The surface this nanobody covers is a mostly helical patch, bordered by a strand and loops, on aminoglycoside 2'-N-acetyltransferase I from Streptoalloteichus. It mixes charged side chains with nonpolar leucines and prolines.

Target sequence: MRTVRDEELTTAELAELRAFLDAAYDYEFGDEDWRHALGGWHVLGSVDGALVAHAAVIPRTLHSGSRAWRTGYVEAVGVRPDQRGHGHGRTVMLAAADHLRTTYELGALSAGPQNWAFYERLGWLRWTGPTFVEVNGERRRTTEDDGEVFVLPTPATGEFDQTAPLVCEWRSGDAW

Starting nanobody: EVQLVESGGGLVQAGGSLRLSCVASGITIDDRLMAWYRQPPGNERDWVATILGDYTGYADSVKGRFTVSRDNAKNTLYLQMNSLEPEDTATYYCWDQRKNIWGQGTLVTVSS

Computed backbone of the complex, before any changes:
């Protein structure tokens, strides 16, 4: 496993990563998904010099009540299709979690129901409160994301209430 | 009531070794994400090591010198610290992620 900043990857390595993610997502990984995976850290798993797993940890700000957290938001989790079932996804996510605990006040990610048990077994906590995105100083409901956001506490998280509103900052594309 | 109680801290010379223990009560530590953190004097709390099942992860500053382990029968988390350096001086805490609880800490002082 390598954990590297975006700027430590060469143009060739970024092209390889994009091709890997395209394949891992059955070519349903778009340009906005790619853009969301940039600007932070990458955890890269390799076998014989070839990528088998990836997770990105991207800086975002999440809010609940008066609390704002510098958040390591996990994006672009993928395992090479022919390497699935070998624990690579678990390993890359545990390494990403170790990294975000040293850098951020909170970890967060969004996952569909087929992956909830996977993240719960890794110690991620499902947020049960309503989700929002903040647009121009106003909070807008993201009801389509309710129950699909997971958080990972760190020493700097402090107390939190999983049933309270959770607010992300706006970005183009999927808010969560 | 859930409690974590650390022990094993003390004064040690550089190059020495210590083994810290964290005894849990009110929870079973089997298959839980647990971690060791440390707080150097006047500084923020830093991550040291994580354990979940057979996975272990380490901060770069301690990799190769520190080993986290557990004994499920004794409900105890361990941190074996070898080749200690003065920079390892800190209060060491164990942490249970699921309950978000800490022990009281145990002080480690490494003298040159």
């Amino acid at each position: 496993m390598r954990t590297v900043r975006d700027e430590e990857l060469t143009t060739a390595e970024l092209a390889e990563l994009r091709a890997f993610l395209d394949a891992a997502y059955d070519y349903e990984f778009g340009d906005e998904d790619w853009r969301h995976a940039l600007g932070g850290w990458h955890v890269l798993g390799s076998v014989d010099g070839a990528l088998v797993a990836h997770a990105a940890v991207i800086p975002r700000t999440l809010h609940s009540g008066s609390r704002a957290w510098r958040t390591g938001y996990v994006e672009a989790v993928g395992v090479r299709p022919d390497q699935r079932g070998h624990g690579h996804g678990r390993t890359v996510m545990l390494a990403a979690a170790d990294h975000l605990r040293t850098t951020y006040e909170l970890g967060a990610l969004s996952a569909g129901p087929q992956n909830w048990a996977f993240y719960e077994r890794l110690g991620w906590l499902r947020w049960t409160g309503p989700t929002f995105v903040e647009v121009n100083g106003e909070r807008r409901r993201t009801t389509e994301d309710d129950g699909e956001v997971f958080v990972l506490p760190t020493p700097a998280t402090g107390e939190f209430d999983q049933t309270a509103p959770l607010v992300c900052e706006w970005r183009s594309g999927d808010a969560w | 009531e859930v409690q974590l109680v650390e022990s094993g801290g003390g004064l040690v010379q550089a190059g020495g070794s210590l083994r810290l223990s964290c005894v849990a009560s009110g929870i079973t530590i089997d298959d839980r994400l647990m971690a060791w953190y440390r707080q150097p004097p006047g500084n923020e709390r830093d991550w040291v090591a994580t354990i979940l099942g057979d996975y272990t992860g380490y901060a770069d500053s301690v990799k190769g010198r520190f080993t986290v382990s557990r004994d499920n029968a004794k409900n105890t988390l361990y941190l074996q610290m070898n080749s200690l350096e003065p920079e390892d001086t800190a209060t060491y805490y164990c942490w249970d992620q699921r309950k978000n609880i800490w022990g009281q800490g145990t002080l480690v002082t490494v003298s040159s």

All structures and outcomes here are computed rather than measured, so real binding may differ. Residues are numbered sequentially along each chain, not by an antibody scheme, and every substitution is in the binder.

What do p.Tyr55Phe and p.Gln97His do to the starting design? In CDR2, Tyr55 rests against target Leu94 and Asp98 and hydrogen-bonds to the latter, while Gln97 in CDR3 bonds to the backbone of target Gly123. The pair is predicted to diminish binding greatly. No reliable pose emerges, and either change could be responsible. The starting design stays.

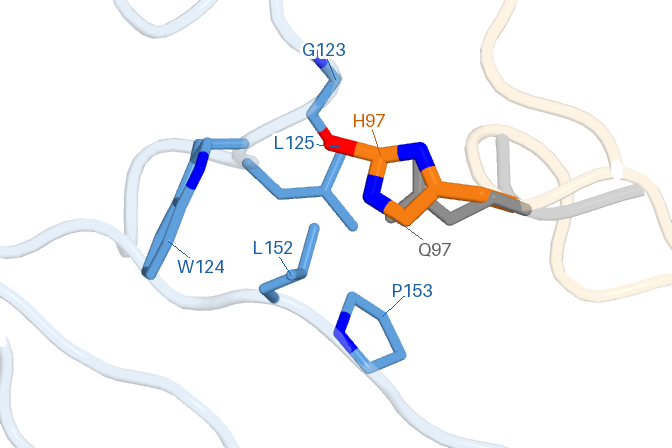
The p.Gln97His substitution near target Gly123, Leu152 and Pro153, with the old side chain gray, the new one orange and target residues blue. Each close-up shows one of several predicted models, with close polar atoms joined by dashes; a bond that most other predictions lack is treated as absent in the text.

How does p.Gly53Glu fare in CDR2, where the glycine only grazes target Arg90? This design is more likely to bind, by the model, and becomes the best design so far. Glu53 forms a salt bridge with Arg90, which probably outweighs the loss of the bond between binder Gln97 and target Gly123.

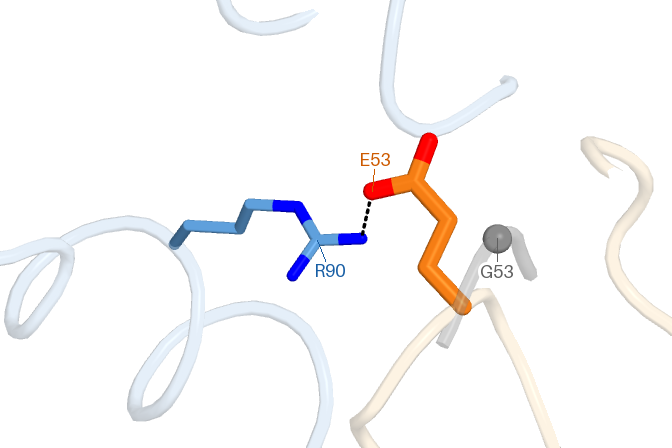
The p.Gly53Glu substitution beside target Arg90.

With Glu53 in place, what follows from p.Gly57Ser and p.Gln97Leu? Gly57 in CDR2 scarcely reaches target Asp98, and Gln97 now hydrogen-bonds to target Arg101. The combination is predicted to be very harmful and is dropped. The binder has no dependable placement. Leucine cannot replace glutamine's side-chain bond, but the serine may contribute too.

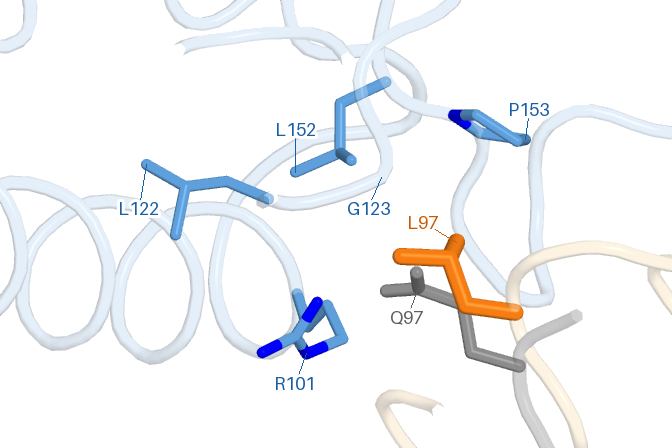
The p.Gln97Leu substitution near target Arg101, Leu122 and Gly123.

What does p.Tyr55Phe do alone, at the residue that meets target Leu94 and bonds to Asp98? By the model, the design is far less likely to bind than the best design so far. Its pose is uncertain. Phenylalanine keeps the ring and lacks only the hydroxyl, which suggests that the hydrogen bond to the Asp98 carboxylate is an anchor.

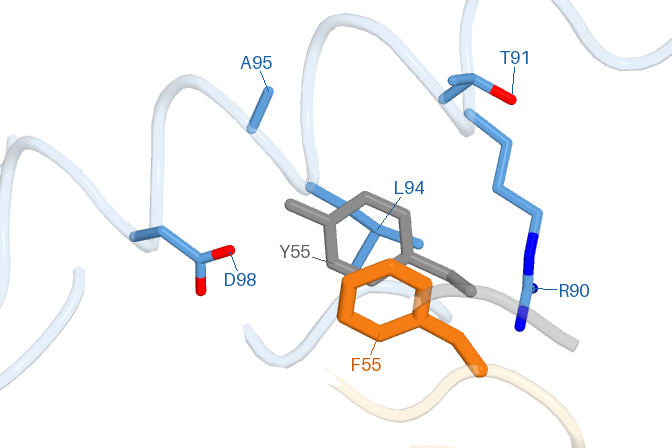
The p.Tyr55Phe substitution with target Leu94, Ala95 and Asp98.

How does p.Tyr55Ile compare with tyrosine against target Leu94 and Asp98? It is predicted to diminish binding sharply. The model settles on no clear complex. Isoleucine is nonpolar, short and branched, and presumably supplies neither the reach nor the hydrogen bond of tyrosine.

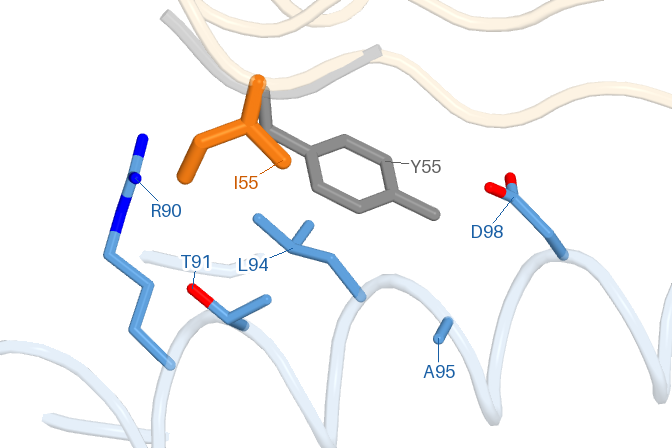
The p.Tyr55Ile variant laid onto the earlier pose, near target Leu94 and Asp98.

What happens when p.Tyr55His puts a different ring beside the same target Leu94 and Asp98? The change is predicted to be very harmful, and no trustworthy pose results. Histidine can donate a hydrogen bond, but its shorter side chain probably cannot place the donor where tyrosine's hydroxyl sits.

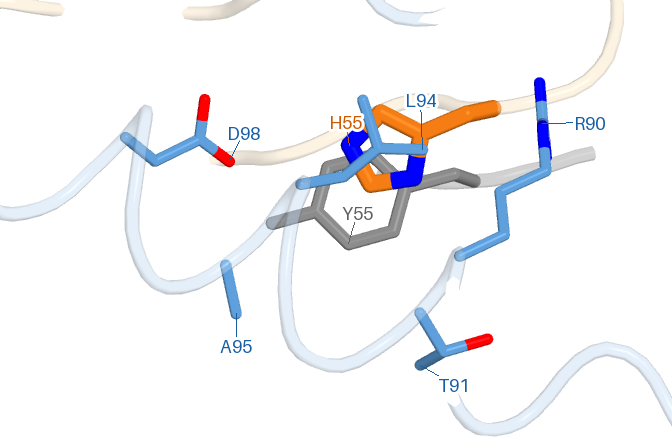
The p.Tyr55His substitution with target Thr91, Leu94 and Asp98.

What is the joint effect of p.Tyr55Lys and p.Gln97Leu, which replace the hydrogen-bond partners of target Asp98 and Arg101? The model makes this design much less likely to bind, so both original residues stay. Lysine could in principle pair with aspartate, but there is no credible pose to show it, and the two substitutions cannot be judged separately.

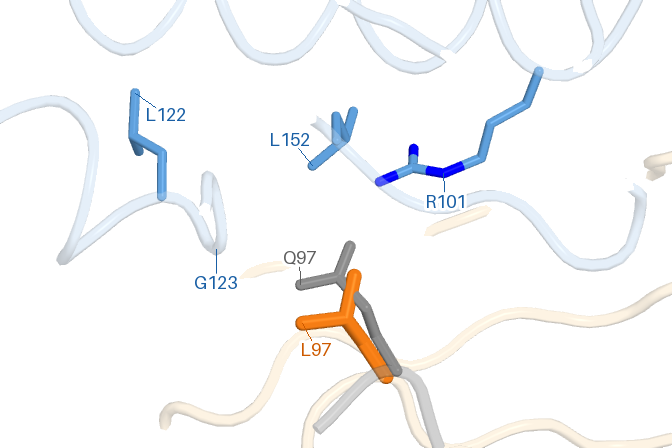
The p.Gln97Leu substitution, with the variant laid onto the earlier pose, near target Arg101 and Leu122.

How does the interface respond to p.Leu52Phe in CDR2, where leucine currently lies against target Leu94? The substitution is predicted to boost binding greatly and joins Glu53 in the best design so far. Phe52 keeps the Leu94 contact, and its backbone hydrogen-bonds to target Arg90, as leucine's does in the starting design. The broad ring may fill this spot better and steady the loop.

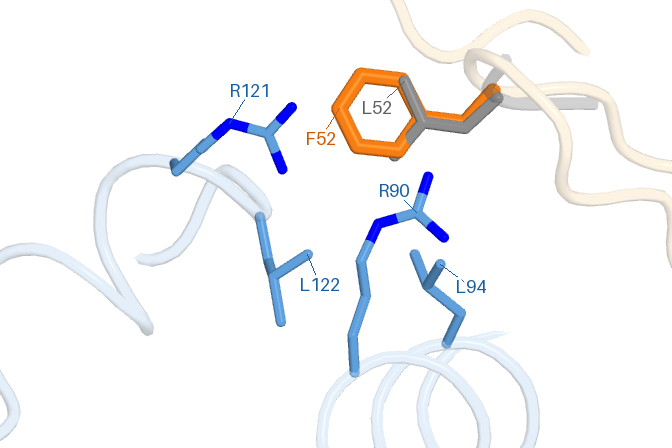
The p.Leu52Phe substitution among target Arg90, Leu94, Arg121 and Leu122.

What does p.Phe52Lys do, given phenylalanine's contacts with target Arg90 and Leu94? It is predicted to diminish binding. Lys52 retains both contacts and also touches target Leu122, but binder Glu53 loses a salt bridge to target Arg121. Lysine's long carbon chain may partly stand in for the ring, while its positive charge probably suits the nearby arginines poorly.

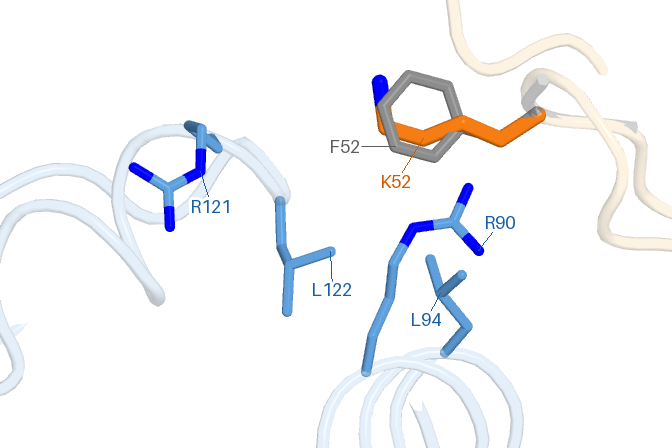
The p.Phe52Lys substitution among target Arg90, Leu94, Arg121 and Leu122.

And if p.Phe52Asn replaces the ring on target Leu94 with an amide? Binding becomes far less likely, by the model. Asn52 bonds to the backbone of target Glu120 and Arg121, and the binder shifts. Despite some new packing elsewhere, binder Thr50 loses its bond to target Asp98, and Glu53 its bridge to target Arg90. The new bonds seem to come at the cost of a better overall fit.

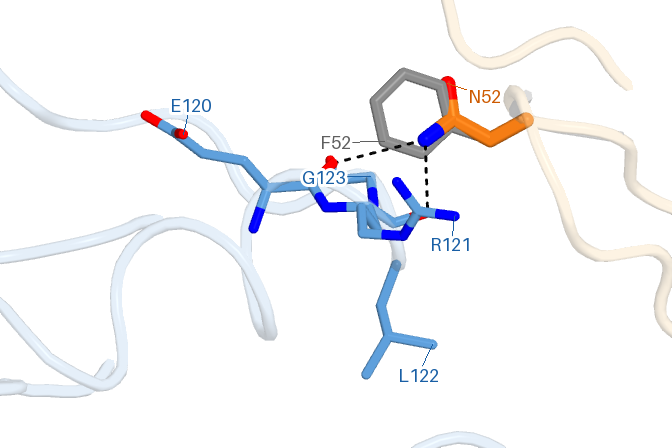
The p.Phe52Asn substitution near target Glu120 and Arg121, with the old binder laid onto the new pose.

What comes of p.Trp95Leu in CDR3, where tryptophan touches target Arg101 and Pro155? The substitution is predicted to be harmful and is not kept. Leu95 makes no lasting contact, probably because it is too small to span the gap. Binder Leu33, Arg45 and Trp47 pick up other contacts, but Phe52 loses its backbone bond to target Arg90.

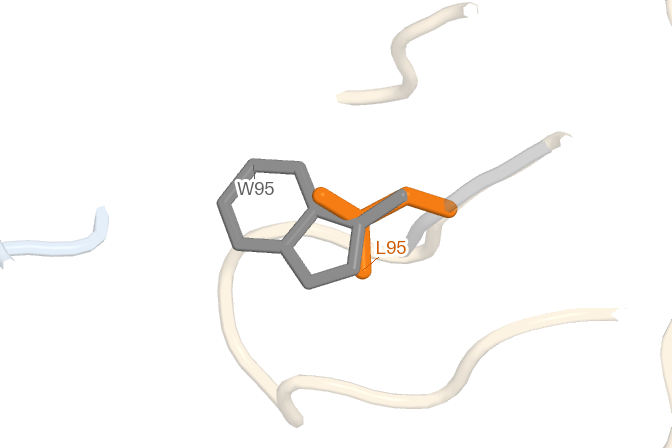
The p.Trp95Leu substitution, with the old binder laid onto the new pose and no target residue close enough to draw.

How does p.Tyr55Glu fare, now that tyrosine lies along target Thr91, Leu94 and Asp98 and still bonds to the aspartate? It is predicted to diminish binding severely. The model cannot place the binder with confidence. Glutamate removes the ring and brings a negative charge that Asp98 would likely repel.

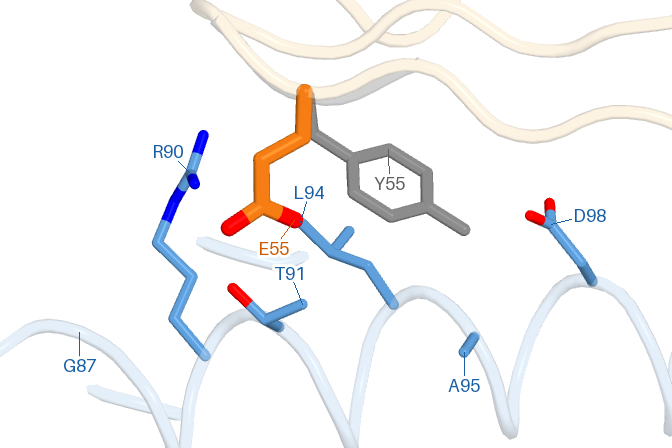
The p.Tyr55Glu variant laid onto the earlier pose, near target Thr91, Leu94 and Asp98.

What do p.Asp30Gly and p.Gly57Asn do together? Asp30 in CDR1 has no consistent target contact, and Gly57 just brushes target Asp98. The pair is predicted to be harmless but brings no clear gain, and is not carried forward. Asn57 touches Asp98 and hydrogen-bonds to it, while Gly30 makes no steady contact. The new bond may be worth little, or the other substitution may offset it.

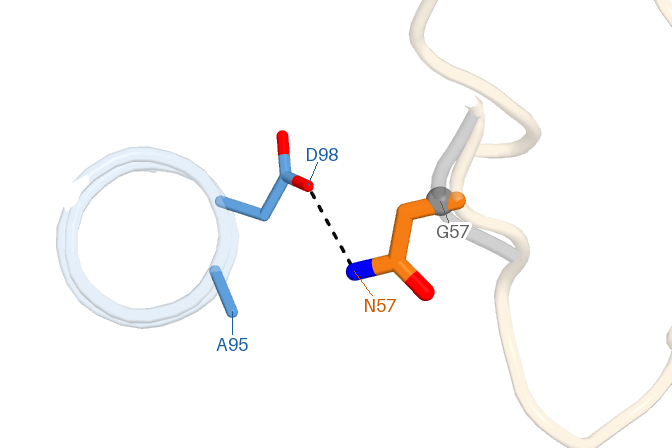
The p.Gly57Asn substitution beside target Ala95 and Asp98.

What if p.Gly57Asn comes with p.Asn100Leu instead? Gly57 again only skims target Asp98, and Asn100 in CDR3 has no regular partner on the target. This pair is predicted to be helpful, and both enter the best design so far. Asn57 bonds to Asp98, and Leu100 settles against target Pro153. Binder Gln97 gains a bond to the backbone of target Leu122, while Tyr55 loses its packing against Asp98 but keeps the hydrogen bond. The nonpolar leucine-proline contact plausibly helps, although neither substitution is tested alone.

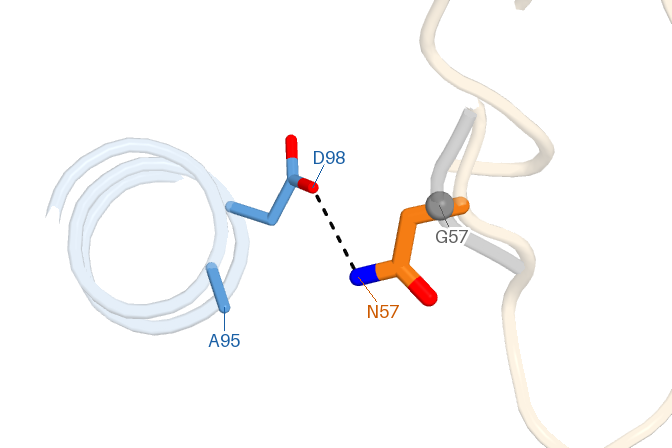
The p.Gly57Asn substitution with target Ala95 and Asp98.

What results from p.Leu33Trp with p.Asn57Asp? Leu33 in CDR1 leans on target Arg101, and Asn57 bonds to target Asp98. The design is much less likely to bind, by the model, and is set aside. With no convincing pose, the cause is unclear: tryptophan might crowd the interface, the new aspartate might repel Asp98, or both.

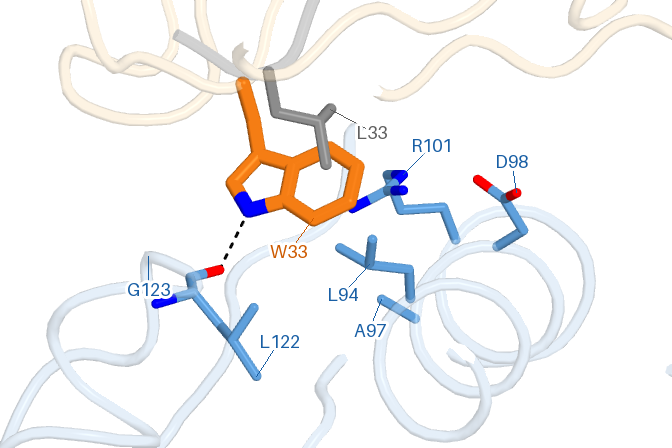
The p.Leu33Trp substitution near target Leu94, Asp98, Arg101 and Leu122.

How does p.Phe52Ile affect the position that touches target Leu94 and bonds through its backbone to Arg90? It is predicted to be very harmful, so Phe52 stays. Ile52 still meets Leu94, but the backbone bond is gone. Branching close to the main chain may disturb the loop, which suggests that shape matters here as well as nonpolar character.

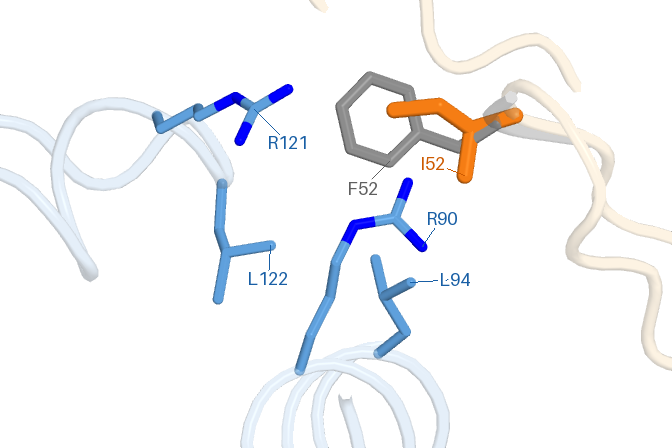
The p.Phe52Ile substitution among target Arg90, Leu94, Arg121 and Leu122.

What does p.Gln97Phe do where glutamine bonds to target Arg101 and the backbone of Leu122? By the model, it makes binding far less likely. Phe97 lies against Arg101 but forms neither bond. Binder Leu33 and Trp95 lose their contacts with that arginine, and Thr50 its packing against target Asp98, so the ring appears to unsettle its neighbours.

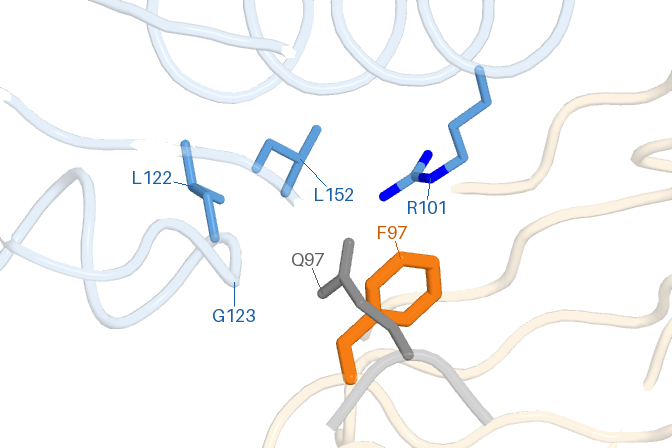
The p.Gln97Phe substitution near target Arg101, Leu122, Gly123 and Leu152.

What happens when p.Leu33Asp puts an acid where leucine rests on target Arg101? The substitution is predicted to diminish binding and is not kept. Asp33 does form a salt bridge with Arg101. However, binder Trp47 loses contact with target Thr102, Trp95 leaves Arg101, and Gln97 trades its bond to the target backbone at Leu122 for one at Pro153. The charge pair probably fails to repay the lost packing and the cost of stripping water from aspartate.

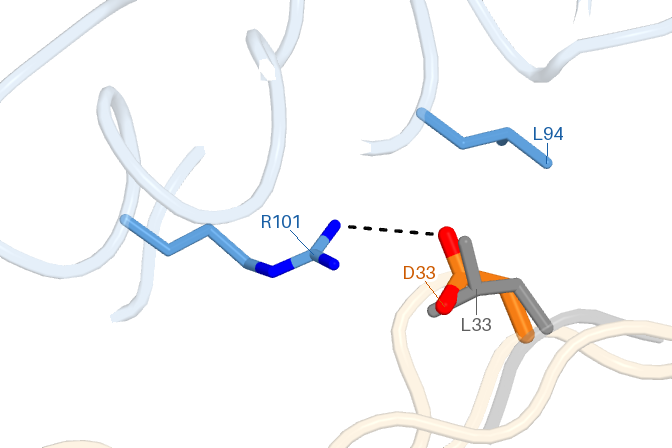
The p.Leu33Asp substitution beside target Leu94 and Arg101.

The best design overall carries p.Leu52Phe, p.Gly53Glu, p.Gly57Asn and p.Asn100Leu. By the model, it is far more likely to bind than the starting nanobody, and its interface is predicted with confidence.

Final nanobody: EVQLVESGGGLVQAGGSLRLSCVASGITIDDRLMAWYRQPPGNERDWVATIFEDYTNYADSVKGRFTVSRDNAKNTLYLQMNSLEPEDTATYYCWDQRKLIWGQGTLVTVSS

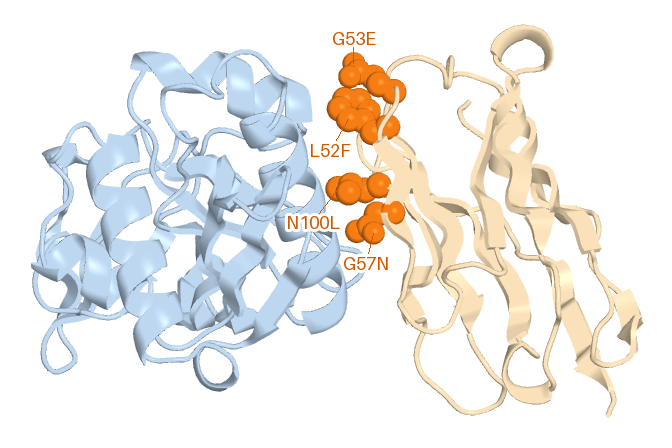
The whole final complex, with the target pale blue, the binder pale orange and the side chains that differ from the start as orange spheres.

The predictions favor a binder whose CDR2 grips the target's helical stretch from Arg90 to Asp98. Binder Tyr55 tolerates none of the replacements tried, apparently needing its hydroxyl held against Asp98, which Thr50 and Asn57 also engage. Position 52 does best with phenylalanine against target Leu94, and position 53 with an acid that joins binder Asp54 in pairing with Arg90.

Around target Arg101, the predictions favor nonpolar Leu33, bulky Trp95 and hydrogen-bonding Gln97. The target's prolines are met by nonpolar and aromatic binder side chains, with Leu100 on Pro153 and Tyr37, Trp95 and Trp102 on Pro155. The changes to avoid are replacing Tyr55, putting lysine, asparagine or isoleucine at 52, shrinking Trp95 to leucine, placing phenylalanine at 97, and adding a salt bridge or hydrogen bond at the expense of the surrounding fit.